Mutating an antibody Fv against a bacterial disulfide oxidoreductase

Target sequence: MKIEKNMTIAQLIQSRPESVSVLLGNGMGCIGCPASQAETIEQASLVHGIDLERLMKELKDNSDEGAAE

Starting antibody: VH: QVQLVQSGAEVKETGESLNISCKVSGNRFKYISISWVRQMPGNGLEWMGRISINYGTINYRPSFQGHVTISADKSTSTAYLQWRSLKASDTAMYYCARETVLKPPRGGKGWGLDIWGQGTMVTVSS VL: EIVMTQSPLTLPVTPGAPASISCRSSQSLLILGLLDLFDWYLQKPGQSPQLLIYLGSNRASGVPDRFSGSGSGTDFTLKISRVEAEDVGVYYCMQLLSGLDFGQGTRLEIK

Predicted complex (target, then binder):
């Protein structure tokens, strides 16, 4: 259940639905699209011009704090 | 608990700059996203964009990109909405709102814009 | 951008009667068969908007159980089983899939 850059967007959302808010906040508005859902987090960051390191930190911090509650 | 307190009402003239603020108090989360929502007189709600306070990631509605600037100061947990040059059509109520994370399955918190500021009325005369 | 179309735009209701508001999106808001990225909000006169229903059918904290949300994909409905005076205001649907788009609003009035 760790968030890793080689997870697909679909795997991420299915295992950690709270991640949707982070993905949308980074301008990844195509998460409803099957092609985008099949991309890895790393691939999606390249396609959208997003800093992968920042995206991964946002995803992990958001998920960890949600779980702690 | 969490409160969003906005700066006071503004009366401005066309061409002037403006910076309005939204201070977050009581937040315990590292990831916190603040959206700005415009409501023109007699009209509905219109999302303008959002920012993650602590990471600086910004997402604009395309129609507002280049028209306003969204920013934040993480040391004060404050989000900002800025205009370089106001137009009469910028006359509106401006809300900030927190976009929060849902806690499945018990759902103790909402998803979407669950906490709203009191609004900042901006009046721009020509 | 996703067009959110509400009906009716004005809804006069007798106190104690049920009310129903519909919202249709221009594309499906359902993700992976799991999540409808769709909310309902209420703006009471002179107040900031407040979240009523999130993810199509979940009541936000403090929202009375006379409010219920249903639907999925492109068609969503908000129902109020027995309208009270405090329910007066403008109801907005909102999609969260591609930016945030609000519907035009439905003004609920007591007649």
């Amino acid at each position: 259940m760790k968030i890793e850059k080689n997870m697909t967007i679909a795997q991420l959302i299915q295992s950690r639905p709270e991640s949707v808010s982070v993905l949308l906040g980074n301008g990844m508005g195509c998460i409803g699209c099957p092609a985008s859902q099949a991309e890895t987090i790393e691939q999606a960051s390249l396609v959208h011009g997003i800093d992968l390191e920042r995206l991964m930190k946002e995803l992990k911090d958001n998920s960890d704090e949600g779980a702690a509650e | 608990q969490v409160q969003l307190v906005q700066s006071g009402a503004e009366v401005k003239e066309t061409g002037e700059s403006l910076n309005i603020s939204c201070k977050v108090s009581g937040n315990r989360f590292k990831y916190i996203s603040i959206s700005w929502v415009r409501q023109m007189p007699g009209n509905g709600l219109e999302w303008m964009g959002r920012i993650s306070i602590n990471y600086g990631t910004i997402n604009y509605r395309p129609s507002f990109q280049g028209h306003v600037t969204i920013s934040a100061d993480k040391s004060t947990s404050t989000a900002y909405l800025q205009w370089r040059s106001l137009k009469a059509s910028d006359t509106a109520m401006y809300y900030c709102a927190r976009e929060t994370v849902l806690k499945p399955p018990r759902g103790g918190k909402g998803w979407g814009l669950d906490i709203w500021g009191q609004g900042t009325m901006v009046t721009v005369s020509s | 951008e996703i067009v959110m179309t509400q009906s009716p735009l004005t809804l006069p209701v007798t106190p104690g009667a049920p009310a129903s508001i519909s919202c249709r999106s221009s594309q499906s808001l359902l993700i992976l068969g799991l999540l409808d990225l769709f909310d309902w909000y209420l703006q009471k006169p002179g107040q900031s908007p407040q979240l009523l229903i999130y993810l199509g059918s979940n009541r936000a904290s403090g929202v009375p159980d006379r409010f219920s949300g249903s639907g999925s994909g492109t068609d969503f409905t908000l129902k109020i089983s027995r309208v009270e005076a405090e329910d007066v205001g403008v109801y907005y649907c909102m999609q969260l899939l591609s930016g945030l788009d609000f519907g035009q609003g439905t003004r609920l009035e007591i007649k």

The site was largely helical. Heavy-chain CDR-H1 and CDR-H2 faced the target's acidic E58, D61 and E65, CDR-H3 lay against its P17, E18, V20 and S21, and light-chain CDR-L1 covered a mostly nonpolar patch around its A10 and I13. Numbering is sequential along each chain, and antibody residues are marked heavy-chain or light-chain to distinguish them from the target's.

All structures and changes in binding described here were computed, and none was measured. In each round a script mutated the best design so far, called the reference.

Round 1 combined heavy-chain Y31S and P104L with light-chain L35D, and predicted affinity fell sharply. Heavy-chain Y31 had rested against target V22, E58 and N62, while the other two residues had grazed target P17. The mutant could not be placed reliably. Removing a large ring and putting a charge beside nonpolar residues were both plausible causes.

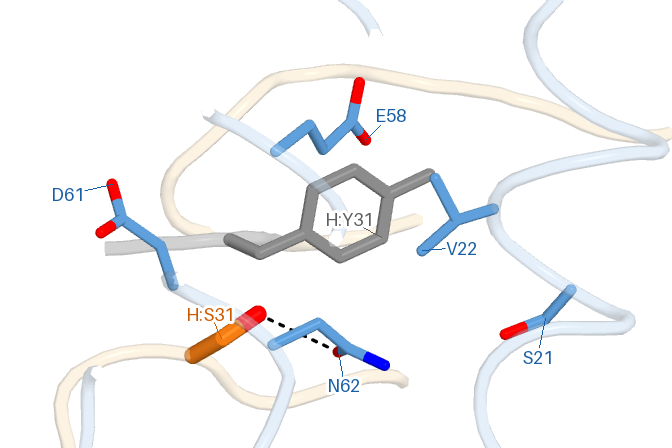
Heavy-chain Y31S near target V22, E58 and N62, with the old side chain gray, the new one orange and target residues blue. Only one of the repeated predictions is pictured each time, with dashes for its possible hydrogen bonds; the discussion ignores those that don't recur across predictions.

In round 2, heavy-chain F29L ranked higher and became the reference. The phenylalanine had lain against target E65 and E69, whereas leucine only brushed G66, A67 and E69. Elsewhere, heavy-chain Y31 reached target D61, heavy-chain Y55 reached R54, and heavy-chain E99 formed a hydrogen bond to S21. The gain may have come from these adjustments, since the leucine's own contacts did not explain it.

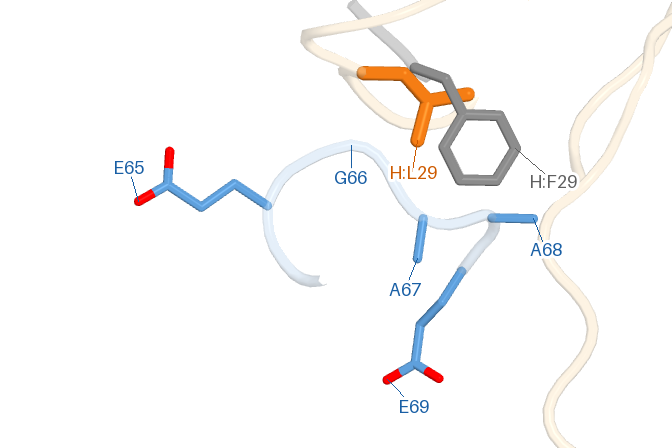
Heavy-chain F29L beside target E65 to E69.

Heavy-chain L29S and light-chain L37N, paired in round 3, were expected to hurt badly. The first leucine had lightly touched the target's C-terminal tail and the second its V20 and I31. No trustworthy complex emerged, so any cost of exchanging nonpolar side chains for polar ones could not be assigned to either position.

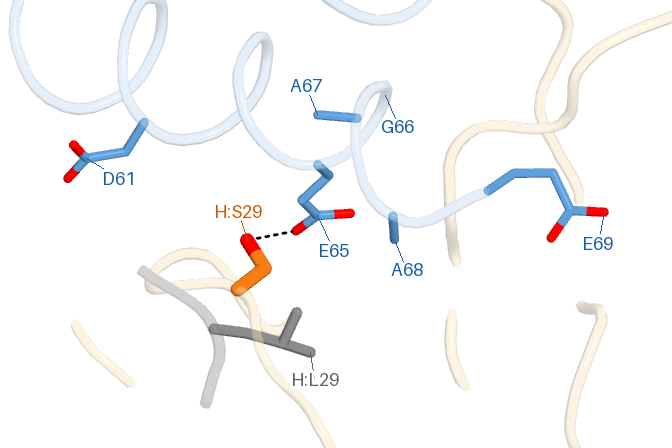
Heavy-chain L29S with target D61 and E65 to E69.

Round 4 introduced heavy-chain Y31R and light-chain L34I; predicted affinity rose, and both were carried forward. Arginine kept the tyrosine's contacts with target V22, E58 and N62 but gave up D61. It formed a salt bridge with E58, where tyrosine had made a hydrogen bond, and also hydrogen-bonded to N62. The isoleucine sat more firmly against target Q14 than leucine had. Either charge pairing or closer packing could have contributed.

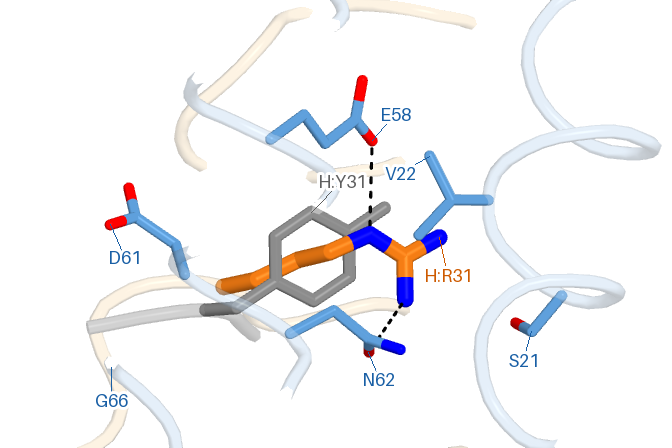
Heavy-chain Y31R among target V22, E58, D61 and N62.

With heavy-chain K30R and R31F in round 5, the design ranked lower. The new arginine added a salt bridge to the lysine's existing contact with target D61. Phenylalanine still met target V22, E58 and N62, but lost the salt bridge and hydrogen bond. This suggested that bulk alone served position 31 less well than bulk with a polar tip.

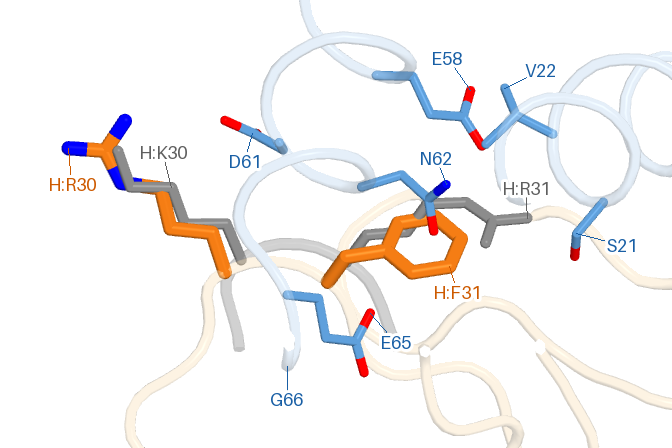
Heavy-chain R31F and K30R facing target V22, E58, D61 and N62.

Round 6, comprising heavy-chain K30Y, R50F and S52R, brought a steep fall in predicted affinity. Position 30 left target D61 for A68, and phenylalanine lay closer against target G25 than arginine had. Heavy-chain S52 had hydrogen-bonded to target E58; its replacement formed a salt bridge there and reached V22, while heavy-chain R31 lost both partners. The two arginines appeared to compete for the same space.

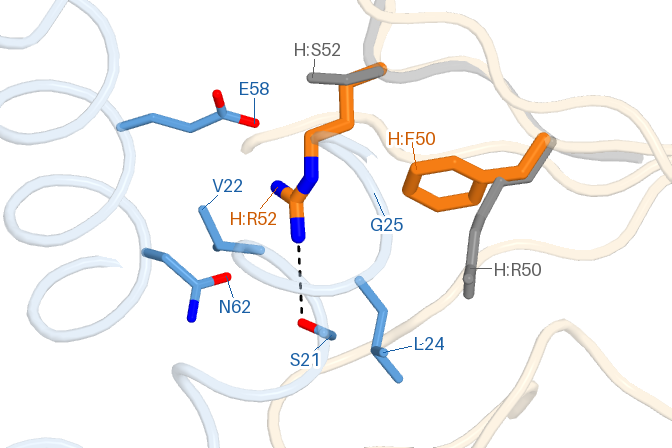
Heavy-chain S52R and R50F near target V22, G25 and E58.

In round 7, heavy-chain E99Q with light-chain L35F ranked far lower. Glutamine failed to keep the glutamate's hydrogen bond to target S21, perhaps because a neutral amide is a weaker acceptor. Phenylalanine extended the leucine's contact with target P17 to I13 and V20, but this wider nonpolar coverage did not rescue the pair.

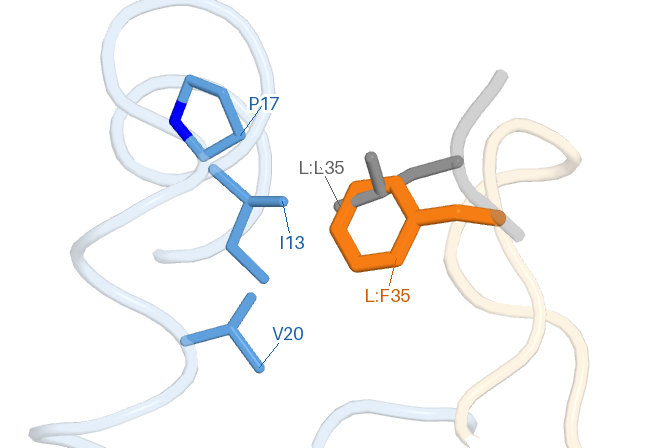
Light-chain L35F against target I13, P17 and V20.

Predicted affinity dropped heavily under heavy-chain E99Y and K109M in round 8. Tyrosine leaned on target S21 without the glutamate's hydrogen bond. The lysine had formed a salt bridge with target E18, although it also lay near the like-charged R16; methionine merely skimmed P17. The lost polar interactions probably outweighed any relief from repulsion.

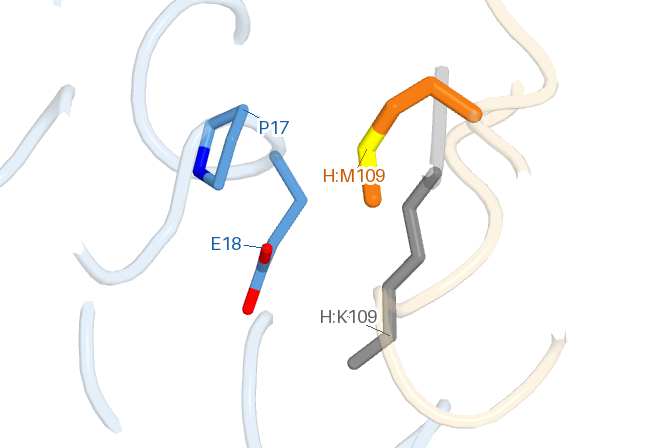
Heavy-chain K109M near target P17 and E18, with the old binder laid onto the new pose.

Light-chain L96Q left predicted affinity essentially unchanged in round 9, and the reference stood. Leucine and glutamine each made only glancing contact with target L24, consistent with a peripheral position that tolerated a polar side chain.

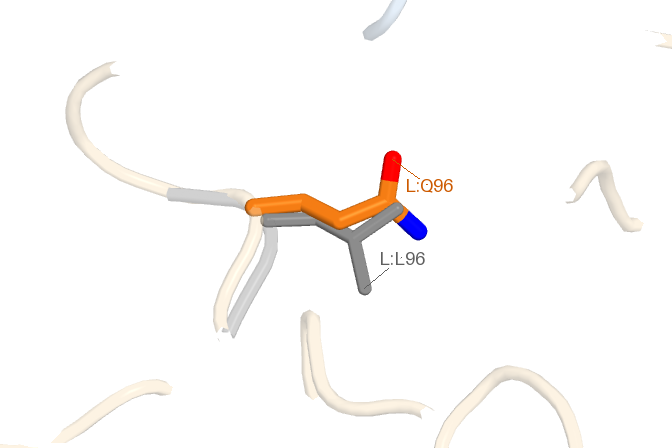
Light-chain L96Q, with no target residue close enough to be drawn.

Round 10 brought together heavy-chain R28I, K30Y and G110K, which ranked far lower. Position 28 made no lasting target contact in either form, position 30 lost target D61, and position 110 lost its slight contact with E18. The antibody shifted on the target, breaking the hydrogen bonds from heavy-chain N59 to the G25 backbone and heavy-chain E99 to S21. Replacing a flexible glycine may have disturbed CDR-H3, although that mutation was not tested alone.

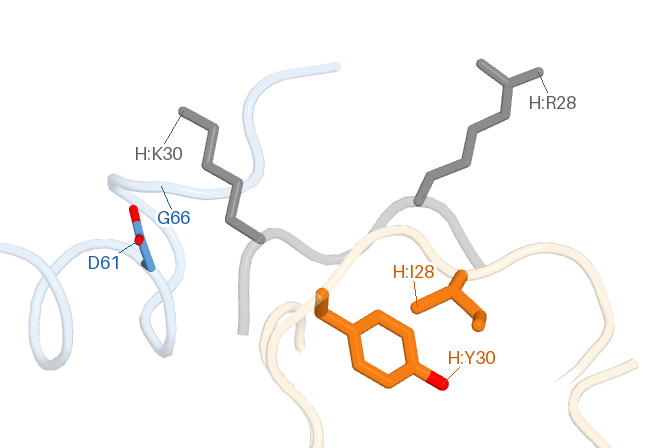
Heavy-chain K30Y and R28I with target D61 and G66.

Heavy-chain R28W, in round 11, ranked level with the reference and was not kept. Neither side chain engaged the target consistently. The salt bridge between heavy-chain K109 and target E18 also disappeared, suggesting that this bond was not essential in itself.

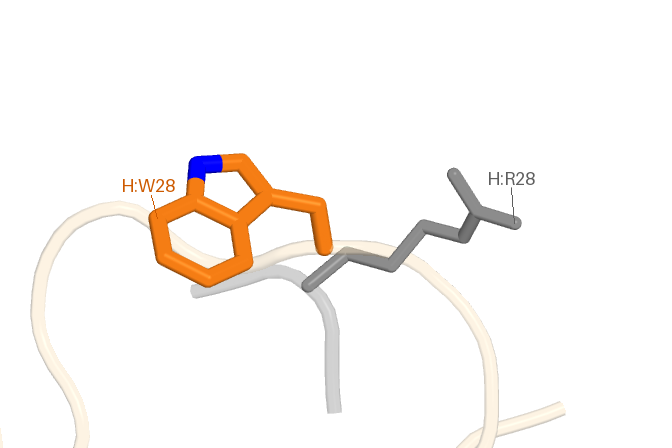
Heavy-chain R28W, with no target residue near enough to be shown.

In round 12, light-chain L37I was expected neither to help nor to hurt, and was set aside. Leucine had rested on target V20, whereas its isomer held no stable contact, so that interaction seemed to contribute little.

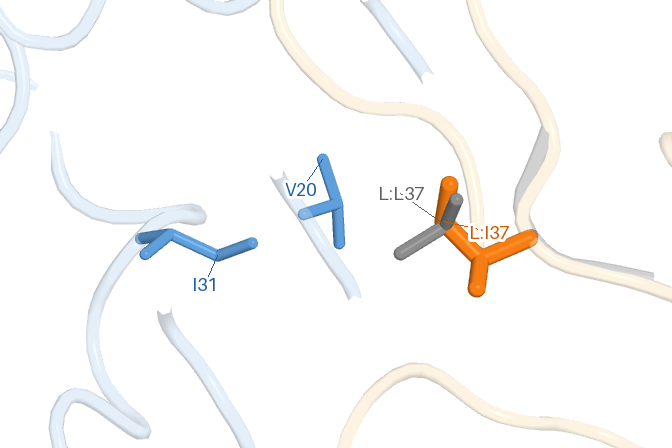
Light-chain L37I near target V20 and I31.

Light-chain L32F lowered predicted affinity in round 13. The ring retained the leucine's contacts with target A10, I13 and Q37 and added G32. However, light-chain I31 lost target I13 while gaining G32, and light-chain L37 lost V20. The larger side chain probably displaced its neighbours from the nonpolar patch.

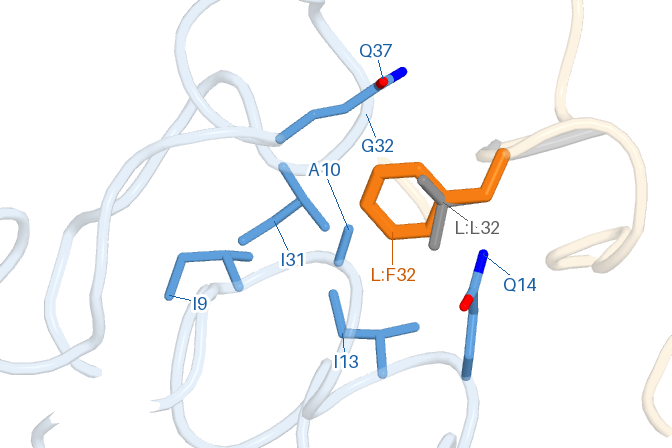
Light-chain L32F among target A10, I13, G32 and Q37.

Round 14 combined heavy-chain L29F and R31Y, both reversions, with light-chain L100P; it ranked higher and became the reference. Phenylalanine added target E65 to the leucine's contact with A68. Tyrosine gave up the arginine's salt bridge and hydrogen bond, but kept target V22, E58 and N62, regained D61 and bonded to E65 through its backbone. Heavy-chain R50 also gained a hydrogen bond to the target S21 backbone. Light-chain position 100 had no persistent target contact before or after, so any effect of proline was presumably indirect, perhaps through stiffening CDR-L3. Since F29L had earlier been favorable alone, the preference at heavy-chain position 29 may have depended on the other residues present.

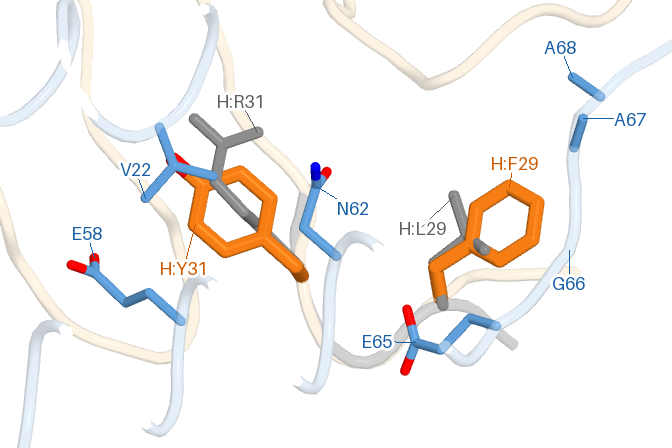
Heavy-chain R31Y and L29F beside target V22, E58, N62, E65 and A68.

Heavy-chain S52K and K109I with light-chain L37F, in round 15, were expected to hurt severely. The serine had hydrogen-bonded to target E58, the lysine had contacted E18 and bonded to the S63 backbone, and the leucine had met V20. The mutant's position on the target was too uncertain to interpret, although a long basic residue at heavy-chain position 52 had again accompanied a large predicted loss.

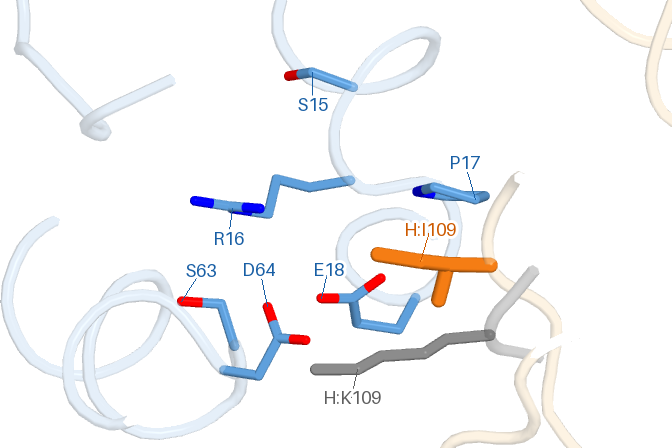
Heavy-chain K109I near target R16, P17, E18 and S63.

In round 16, heavy-chain Y55W and T57H reduced predicted affinity and were not retained. Tryptophan stayed against target R54, K57 and E58 and gained a backbone hydrogen bond with R54, but lacked the tyrosine's bond to D61. Histidine hydrogen-bonded to target N26 and E58, where threonine had bonded to R54 and E58. Heavy-chain S52 lost its own bond to E58, suggesting that the larger rings disrupted a closely fitted polar network.

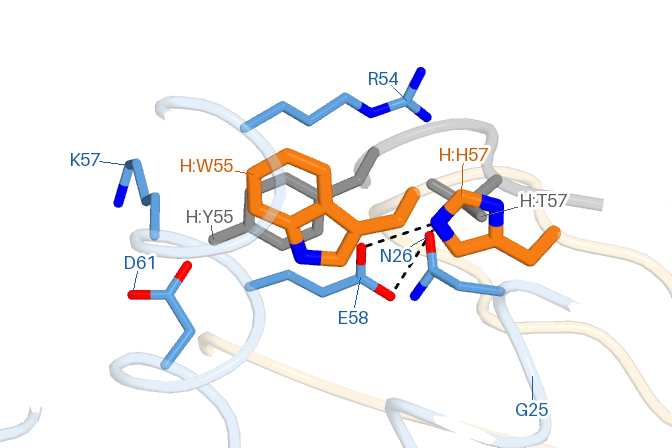
Heavy-chain Y55W and T57H with target N26, R54, K57, E58 and D61.

The best design overall came from round 14. It ranked far higher than the starting antibody and had a confidently modelled interface. After the reversions it differed only by light-chain L34I and L100P, whose individual contributions were never separated.

Final antibody: VH: QVQLVQSGAEVKETGESLNISCKVSGNRFKYISISWVRQMPGNGLEWMGRISINYGTINYRPSFQGHVTISADKSTSTAYLQWRSLKASDTAMYYCARETVLKPPRGGKGWGLDIWGQGTMVTVSS VL: EIVMTQSPLTLPVTPGAPASISCRSSQSLLILGILDLFDWYLQKPGQSPQLLIYLGSNRASGVPDRFSGSGSGTDFTLKISRVEAEDVGVYYCMQLLSGPDFGQGTRLEIK

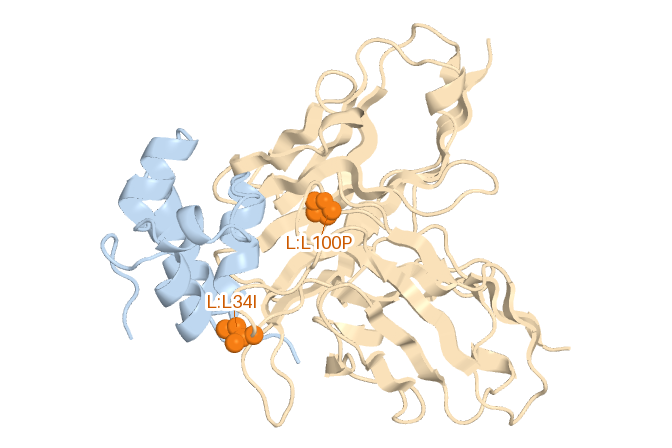
The final complex, with the target pale blue, the antibody pale orange and side chains differing from the start as orange spheres.

Taken together, the predictions favored hydrogen-bonding partners for the target's acidic helix around E58, D61 and N62. These came from a large, polar-tipped tyrosine or arginine at heavy-chain position 31, small hydroxyl residues at heavy-chain S52 and T57, and heavy-chain Y55, with heavy-chain K30 alongside and phenylalanine or leucine at heavy-chain 29. Around target P17 to S21, they favored keeping heavy-chain E99 as a hydrogen-bond acceptor and K109 near target E18, while heavy-chain W111 supplied a broad aromatic surface. The patch formed by target A10, I13, Q14, P17 and V20 was best served by aliphatic side chains at light-chain 32, 34, 35 and 37, whereas heavy-chain 28 and light-chain 96 tolerated the substitutions tried.

The clearest mutation to avoid was light-chain L32F, which ranked lower on its own. The predictions also argued against long basic residues at heavy-chain 52, tyrosine at heavy-chain 30, larger rings at heavy-chain 55 and 57, and replacing heavy-chain E99 or K109, although these cautions rested on combined mutations.